# Side-chain swaps in a minibinder against a CYTH domain protein

A proline flanked by a glutamate and an aspartate marks this site on a CYTH domain-containing protein from Planctomycetia. It sits in a loop between acidic strands, beside a helix bearing hydrophobic side chains.

Target sequence: MLYQFHANLYVHPPNATAGEPVTLRNLQLATLRPASFTAYYDVTFDHTLSALIKLPRLDAEPDGFFVIAGELDGRRWQVDGHLYDFNDRLHRVELHGQCPPDAFDAILACLGWPATPLAFELVREGVALDEAAFRSWAKH

Starting binder, 64 residues: RIRVYLRRYPPDHLRLRVDNPVIIRIGDTIYVFYEWNGKLVIQIFFQDDDGDWWVLTIFIDLDD

Backbone model:
């Protein structure tokens, strides 16, 4: 099974409240209502990029672009990613593509997950989800 | 070993974060060469007929 997504990943805001539920991909999903995503990751841009390039089948460019690919049950999958920072302080990670849950977990671990809880802003849909809601949505 | 990727390049194409890149413009095409993470990296930036920017990135392992 492959997750499919286009999302911005942020540090979960400590003061987020429940937003309006939405129906996406025939699922009713709880959303987050953050005032803004302002926290930085505990890991830096450079540290994150250095961790990512050690993952199998991952290539990166020094500007923060990365790509990881593989195959599951004869089907090729790929995730494109971009790291966004302010003076080496990592703020937003954009992911777009498809991958198995284990590859997804490996990427998240480079961001300090699970010790750093994450929020997932769906680029096309314009809503934010916590991890559980995001994973439910991504596998459809 | 040589790996090649083609991707859309966002409008902000001035985010090069390497020491001492060689940058060569030939017509409407930009060639960028640098060493990074044990690789020679060659990037070729170009526009398609719709005016969208693309980058073809070539990674050549330098380690023996």
């Amino acid at each position: 099974m492959l997750y499919q997504f286009h999302a911005n990943l942020y540090v979960h805001p400590p003061n987020a409240t429940a937003g309006e539920p939405v129906t996406l991909r025939n699922l009713q999903l709880a959303t987050l209502r953050p005032a803004s995503f302002t926290a930085y990751y505990d890991v830096t841009f450079d540290h994150t990029l250095s961790a990512l390039i050690k993952l199998p089948r991952l290539d990166a460019e020094p500007d923060g672009f990365f790509v990881i690919a593989g195959e599951l049950d004869g089907r090729r999958w790929q995730v494109d990613g971009h790291l966004y920072d302010f003076n080496d302080r990592l703020h937003r990670v954009e992911l777009h593509g498809q991958c198995p849950p284990d590859a997804f977990d490996a990427i998240l671990a480079c961001l300090g997950w699970p010790a750093t809880p994450l929020a997932f802003e769906l680029v096309r849909e314009g809503v934010a989800l916590d991890e559980a809601a995001f994973r439910s949505w991504a596998k459809h | 070993r040589i790996r090649v990727y083609l991707r859309r390049y966002p409008p902000d194409h001035l985010r090069l974060r390497v020491d001492n890149p060689v940058i060569i413009r030939i017509g409407d095409t930009i060639y960028v060469f640098y060493e990074w993470n044990g690789k020679l990296v060659i990037q070729i930036f170009f526009q398609d007929d719709d005016g969208d920017w693309w980058v073809l990135t070539i990674f050549i392992d330098l380690d023996d």

All structures and changes in binding described here come from computation, with no laboratory measurement. Each variant is made from, and compared with, the best design so far, called the baseline.

## R to D at position 15 and F to W at position 59

The first variant swaps a binder loop arginine and a phenylalanine on strand 5. Neither has assignable contacts, because the starting design cannot be placed reliably on the target. Predicted affinity rises, and the variant becomes the baseline.

Binder W59 lies against target D59, A60 and E61 and hydrogen-bonds to the A60 backbone, while binder D15 grazes target D63. Tryptophan's broader ring and NH donor plausibly suit this strand, although the variant cannot separate the two swaps.

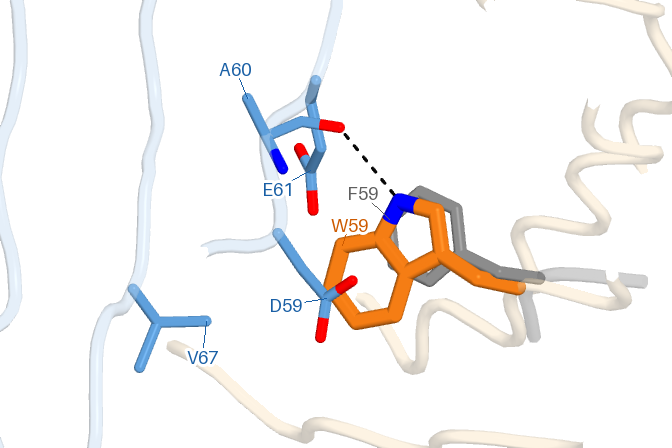
F to W at position 59 near target D59, A60 and E61, with the old side chain gray, the new one orange and target residues blue. The close-ups each come from a single predicted structure, whose polar contacts are dashed; the discussion ignores those that don't recur across predictions.

## R to I at position 7 and Y to N at position 34

Binder R7, on strand 1, forms salt bridges with target E61 and D63 and rests against F65. Binder Y34, on strand 3, covers target P62. The double swap scores far below the baseline.

No dependable binding pose remains. Losing either the charge pairing or the ring against proline could be responsible.

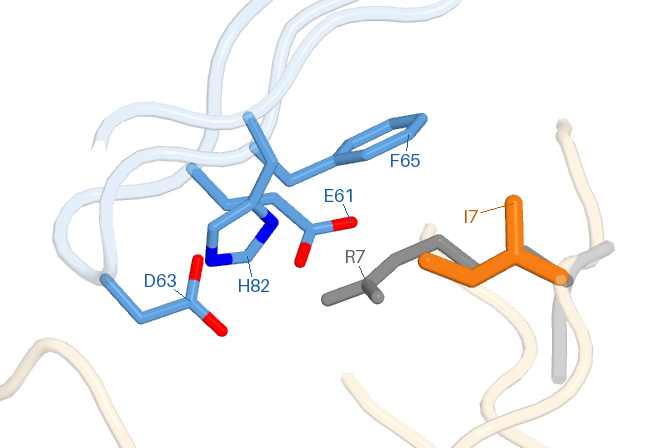
R to I at position 7, overlaid on the baseline pose, with target E61, D63 and F65.

## R to A at position 17

From a binder loop, R17 contacts target F45 and D63 and forms a salt bridge with D85. With alanine there, predicted affinity falls.

The binder's placement becomes uncertain. A methyl group offers neither reach nor charge, which suggests that arginine anchors this loop.

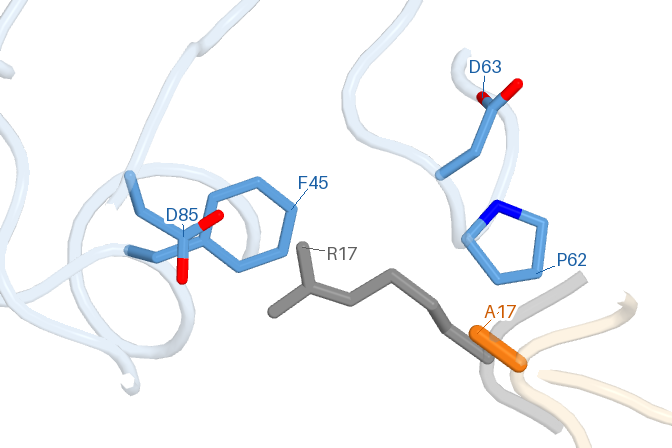
R to A at position 17, with target F45, P62, D63 and D85.

## Q to Y at position 43

Binder Q43, on strand 4, hydrogen-bonds to target E61. The tyrosine variant scores below the baseline.

Its pose is unresolved. Tyrosine can also donate a hydrogen bond, but its rigid ring probably cannot reproduce the amide's geometry.

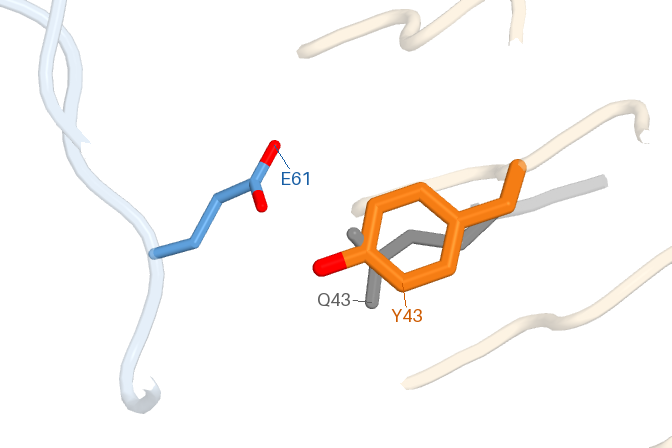
Q to Y at position 43, with target E61.

## R to I at position 17 and T to N at position 57

Here binder R17, which touches target F45, D63 and D85, changes alongside binder T57, a strand 5 residue that contacts and hydrogen-bonds to target E61. Predicted affinity falls sharply.

The model finds no reliable arrangement. Isoleucine cannot pair with D85, and asparagine may fit E61 poorly, but their shares of the loss are unknown.

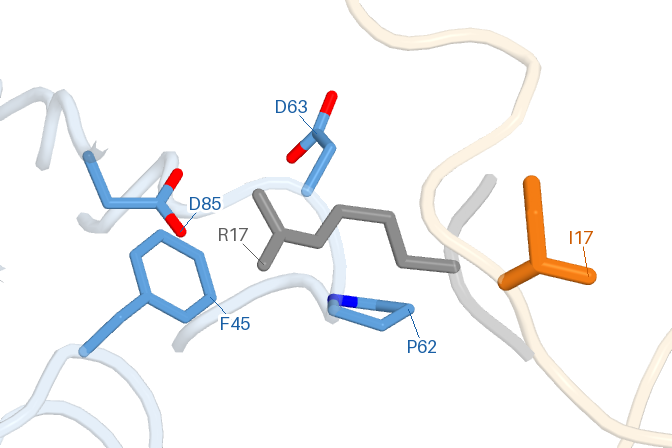
R to I at position 17, with target F45, P62, D63 and D85.

## L to M at position 16

Binder loop residue L16 only brushes target P62 and D63. Methionine leaves predicted affinity essentially unchanged, and the baseline keeps leucine.

M16 just reaches P62. Exchanging similar hydrophobic side chains probably matters little at the rim of the interface.

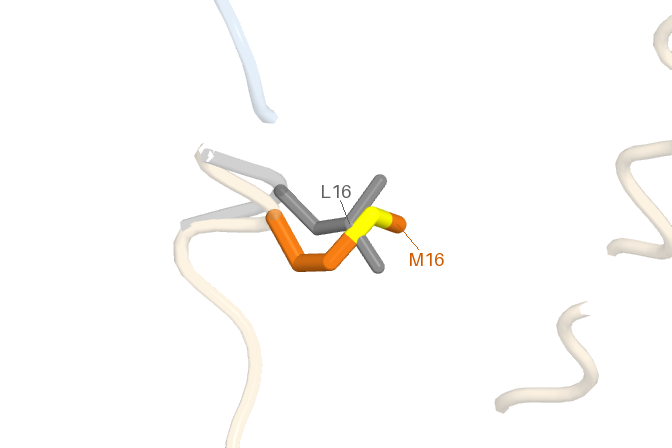
L to M at position 16, with no target residue near enough to draw.

## N to H at position 37

In a binder loop, N37 rests against I53 on the target helix. The histidine variant scores far above the baseline and replaces it.

H37 contacts both target S50 and I53. Its flat, polar ring likely covers more of this partly polar, partly hydrophobic surface than the smaller amide does.

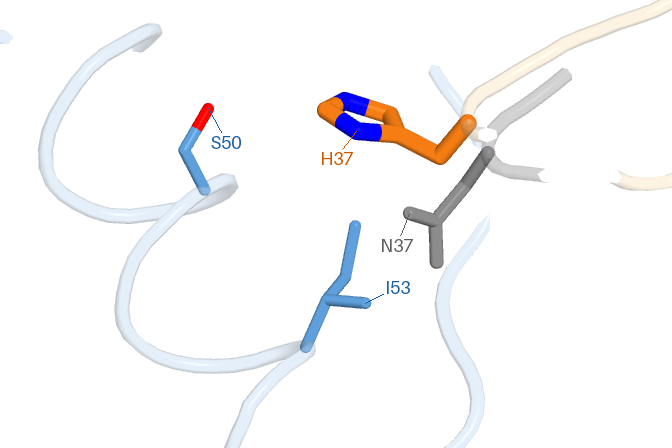
N to H at position 37, with target S50 and I53.

## V to E at position 18 and Y to M at position 34

Binder V18, in a loop, and Y34 both press against target P62. Swapping them together lowers predicted affinity.

M34 still meets the proline, whereas E18 makes no persistent contact. Reduced nonpolar cover and an added negative charge near an acidic surface are both possible causes.

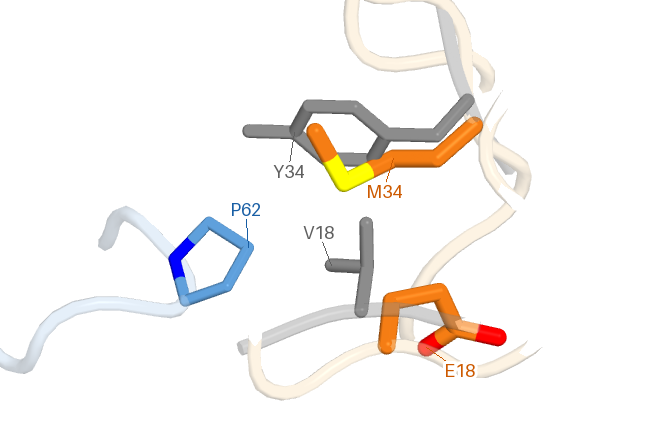
V to E at position 18 and Y to M at position 34, with target P62.

## R to L at position 3

Near the binder's N terminus, loop residue R3 lies against target D59 and forms a salt bridge with it. Leucine brings a steep fall in predicted affinity.

L3 still touches D59, and binder R1 and K39 both gain salt bridges to that aspartate. The contacts do not explain so large a loss.

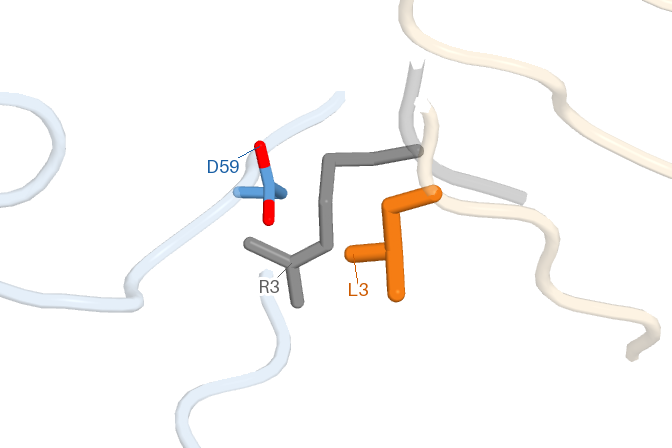
R to L at position 3, with target D59.

## R to M at position 3 and R to E at position 7

This variant swaps two binder arginines: R3, paired with target D59, and R7, paired with E61 and D63. It scores far below the baseline.

No trustworthy pose emerges. Glutamate at position 7 would face two like charges, a plausible penalty, though methionine may also contribute.

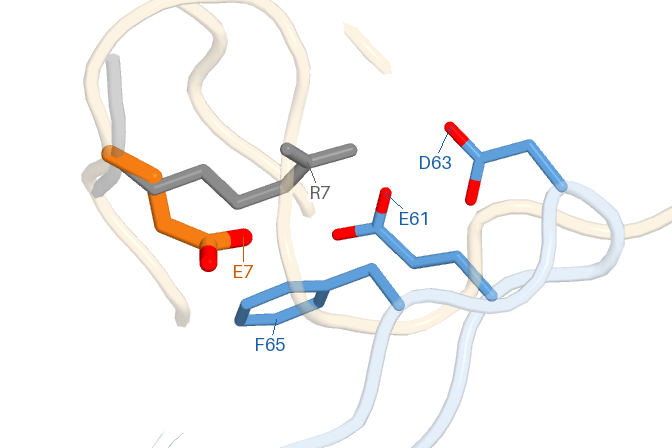
R to E at position 7, overlaid on the baseline pose, with target E61, D63 and F65.

## R to M at position 7 and D to E at position 15

Binder R7 engages target E61, D63 and F65, while binder D15 only skims D63. Changing both makes predicted affinity fall heavily.

The binder again lacks a settled position. Methionine retains much of arginine's length but none of its charge, which points tentatively to the salt bridges; the longer acid at position 15 is not tested alone.

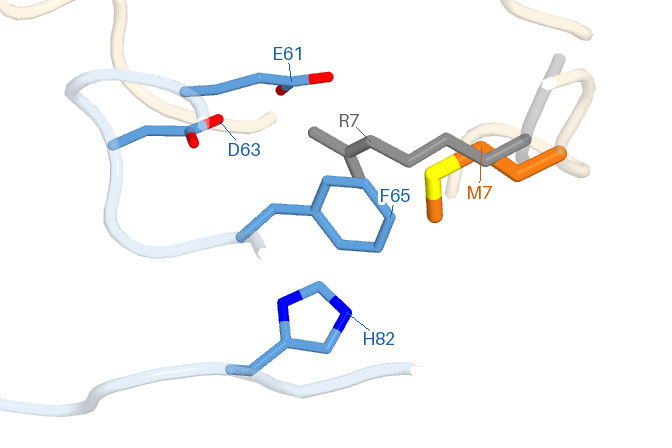
R to M at position 7, with target E61, D63 and F65.

## D to R at position 15

This swap returns binder D15, with its marginal contact to target D63, to the starting arginine. The variant scores below the baseline.

R15 has no stable partner despite the nearby acids. Aspartate is therefore favored here, perhaps through loop shape, since direct contacts do not account for the difference.

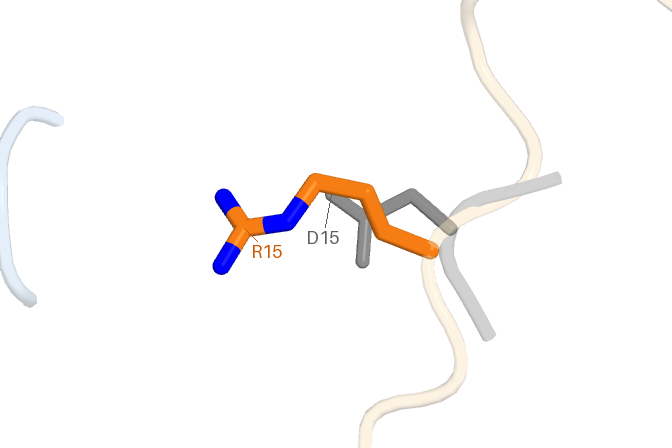
D to R at position 15, with no target residue near enough to draw.

## W to F at position 36

Binder W36, on strand 3, spans target L49, I53, A60, E61 and P62. Predicted affinity falls with phenylalanine.

F36 touches the same residues, and binder K39 gains a salt bridge to target D59. The smaller ring may fill the space between helix and strand less completely.

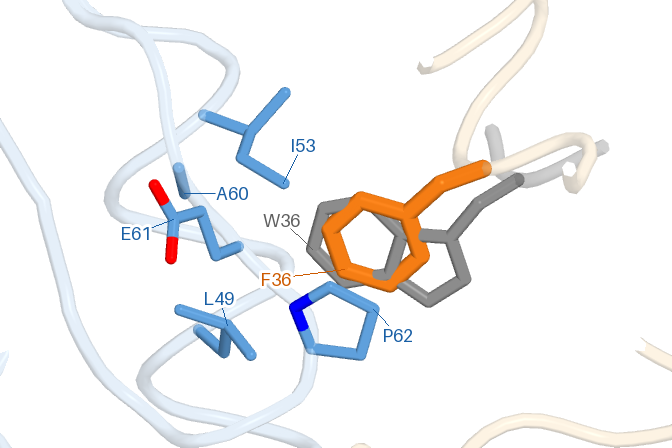
W to F at position 36, with target L49, I53, A60, E61 and P62.

## Q to K at position 43

Lysine replaces binder Q43, the hydrogen-bond partner of target E61. The result scores far below the baseline.

Yet K43 contacts E61 and forms salt bridges with both E61 and D63. Binder R7 already serves those acids in the baseline, so a second cation may crowd it or be costly to desolvate. Together with the tyrosine variant, this suggests a specific preference for the neutral amide.

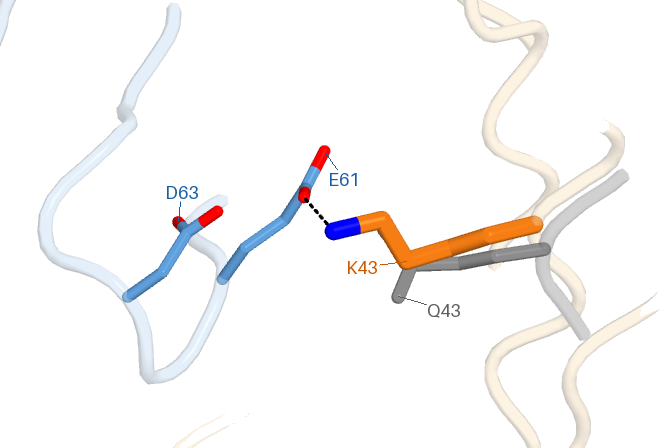
Q to K at position 43, with target E61 and D63.

## R to L at position 7 and R to I at position 17

In this baseline, binder R7 engages target E61, D63 and F65, and binder R17 contacts F45, P62 and D63 while pairing with D85. With both swapped, predicted affinity falls a long way.

The complex has no well-defined pose. Hydrophobic side chains could still meet the phenylalanines, but presumably leave the acids uncompensated.

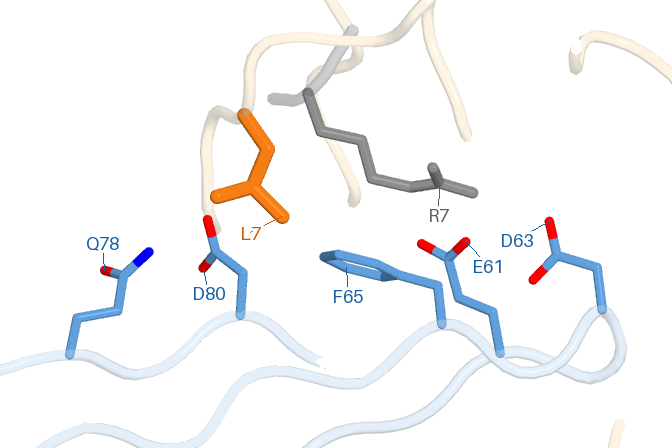
R to L at position 7, with target E61, D63 and F65.

## R to L at position 17 and K to G at position 39

Binder R17, the partner of target D85, is swapped along with binder K39, a strand 4 residue in faint contact with target I53. This pair scores far below the baseline.

Its placement is unreliable. That fits the other losses of R17, although glycine may also loosen the strand.

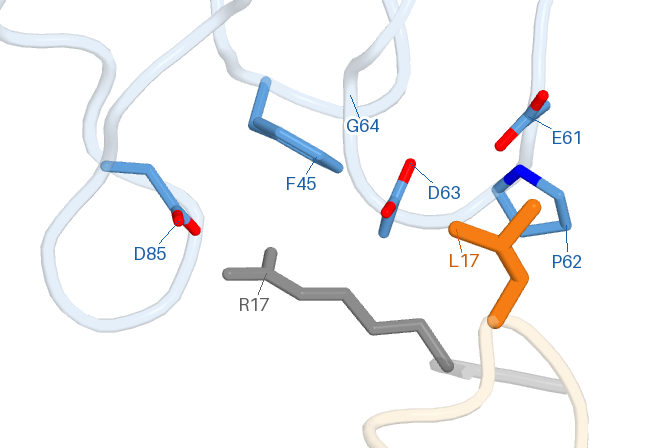
R to L at position 17, overlaid on the baseline pose, with target F45, P62, D63 and D85.

## R to Y at position 3 and Y to L at position 34

Binder R3 pairs with target D59, and binder Y34 lies on target P62. After both swaps, predicted affinity falls.

Y3 stays against D59, which gains a salt bridge from binder K39, while L34 hardly reaches P62. Thinner packing on the proline is a possible cause, but neither swap is isolated.

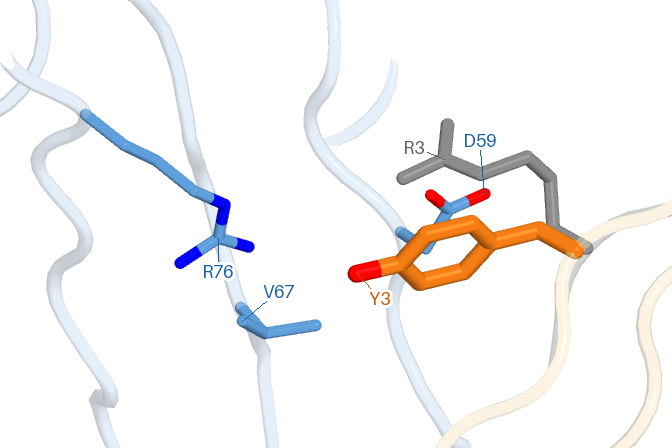
R to Y at position 3, with target D59, V67 and R76.

## R to P at position 3

Proline replaces binder R3, which contacts target D59 and forms a salt bridge with it. The variant scores above the baseline and is adopted.

P3 keeps the contact, and binder R1 takes over the salt bridge. That handover also occurs with leucine, so it cannot alone explain the gain. Proline's constrained backbone may help order the N-terminal loop.

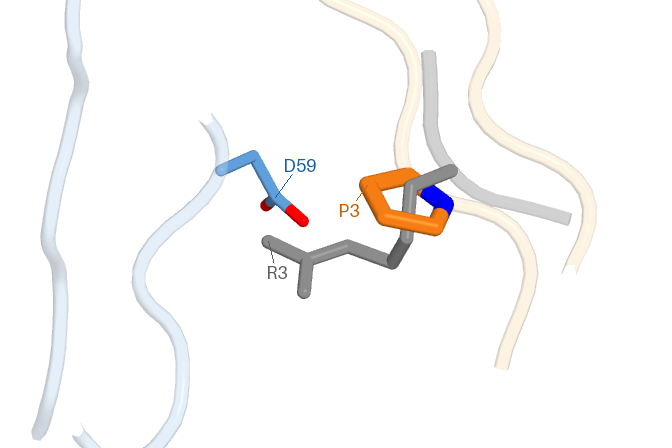
R to P at position 3, with target D59.

## The resulting design

The best design carries R to P at position 3, R to D at position 15, N to H at position 37 and F to W at position 59. It scores far above the start and has a confidently predicted interface.

Final binder: RIPVYLRRYPPDHLDLRVDNPVIIRIGDTIYVFYEWHGKLVIQIFFQDDDGDWWVLTIWIDLDD

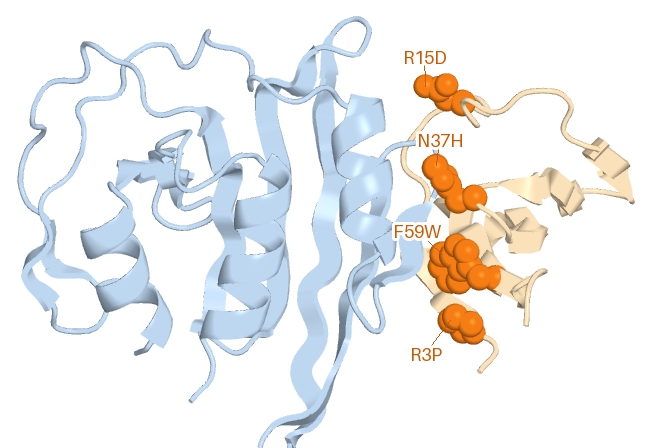
The final complex, with the target pale blue, the binder pale orange and side chains that differ from the start as orange spheres.

## What the predictions favor at this site

The predictions favor arginines at binder position 17, facing target D85 and F45, and position 7, facing E61 and D63, although position 7 changes only in double swaps. Target E61 also takes neutral hydrogen bonds from binder Q43 and T57, and the A60 backbone takes one from binder W59.

Rings suit the less polar surfaces: tryptophan at binder position 36 between helix and strand, histidine at 37 against target S50 and I53, and probably tyrosine at 34, which joins binder V18 on target P62. Binder Y5, never varied, contacts target F65 and V67 and hydrogen-bonds to Q78 and D80. In the loops, proline is favored at binder position 3 and aspartate at 15.

The predictions argue against removing R7 or R17, shrinking W36, or adding positive charge merely because the target is acidic. Lysine at binder position 43 forms new salt bridges yet sharply lowers predicted affinity, so the fit of each side chain appears to matter more than extra charge pairs.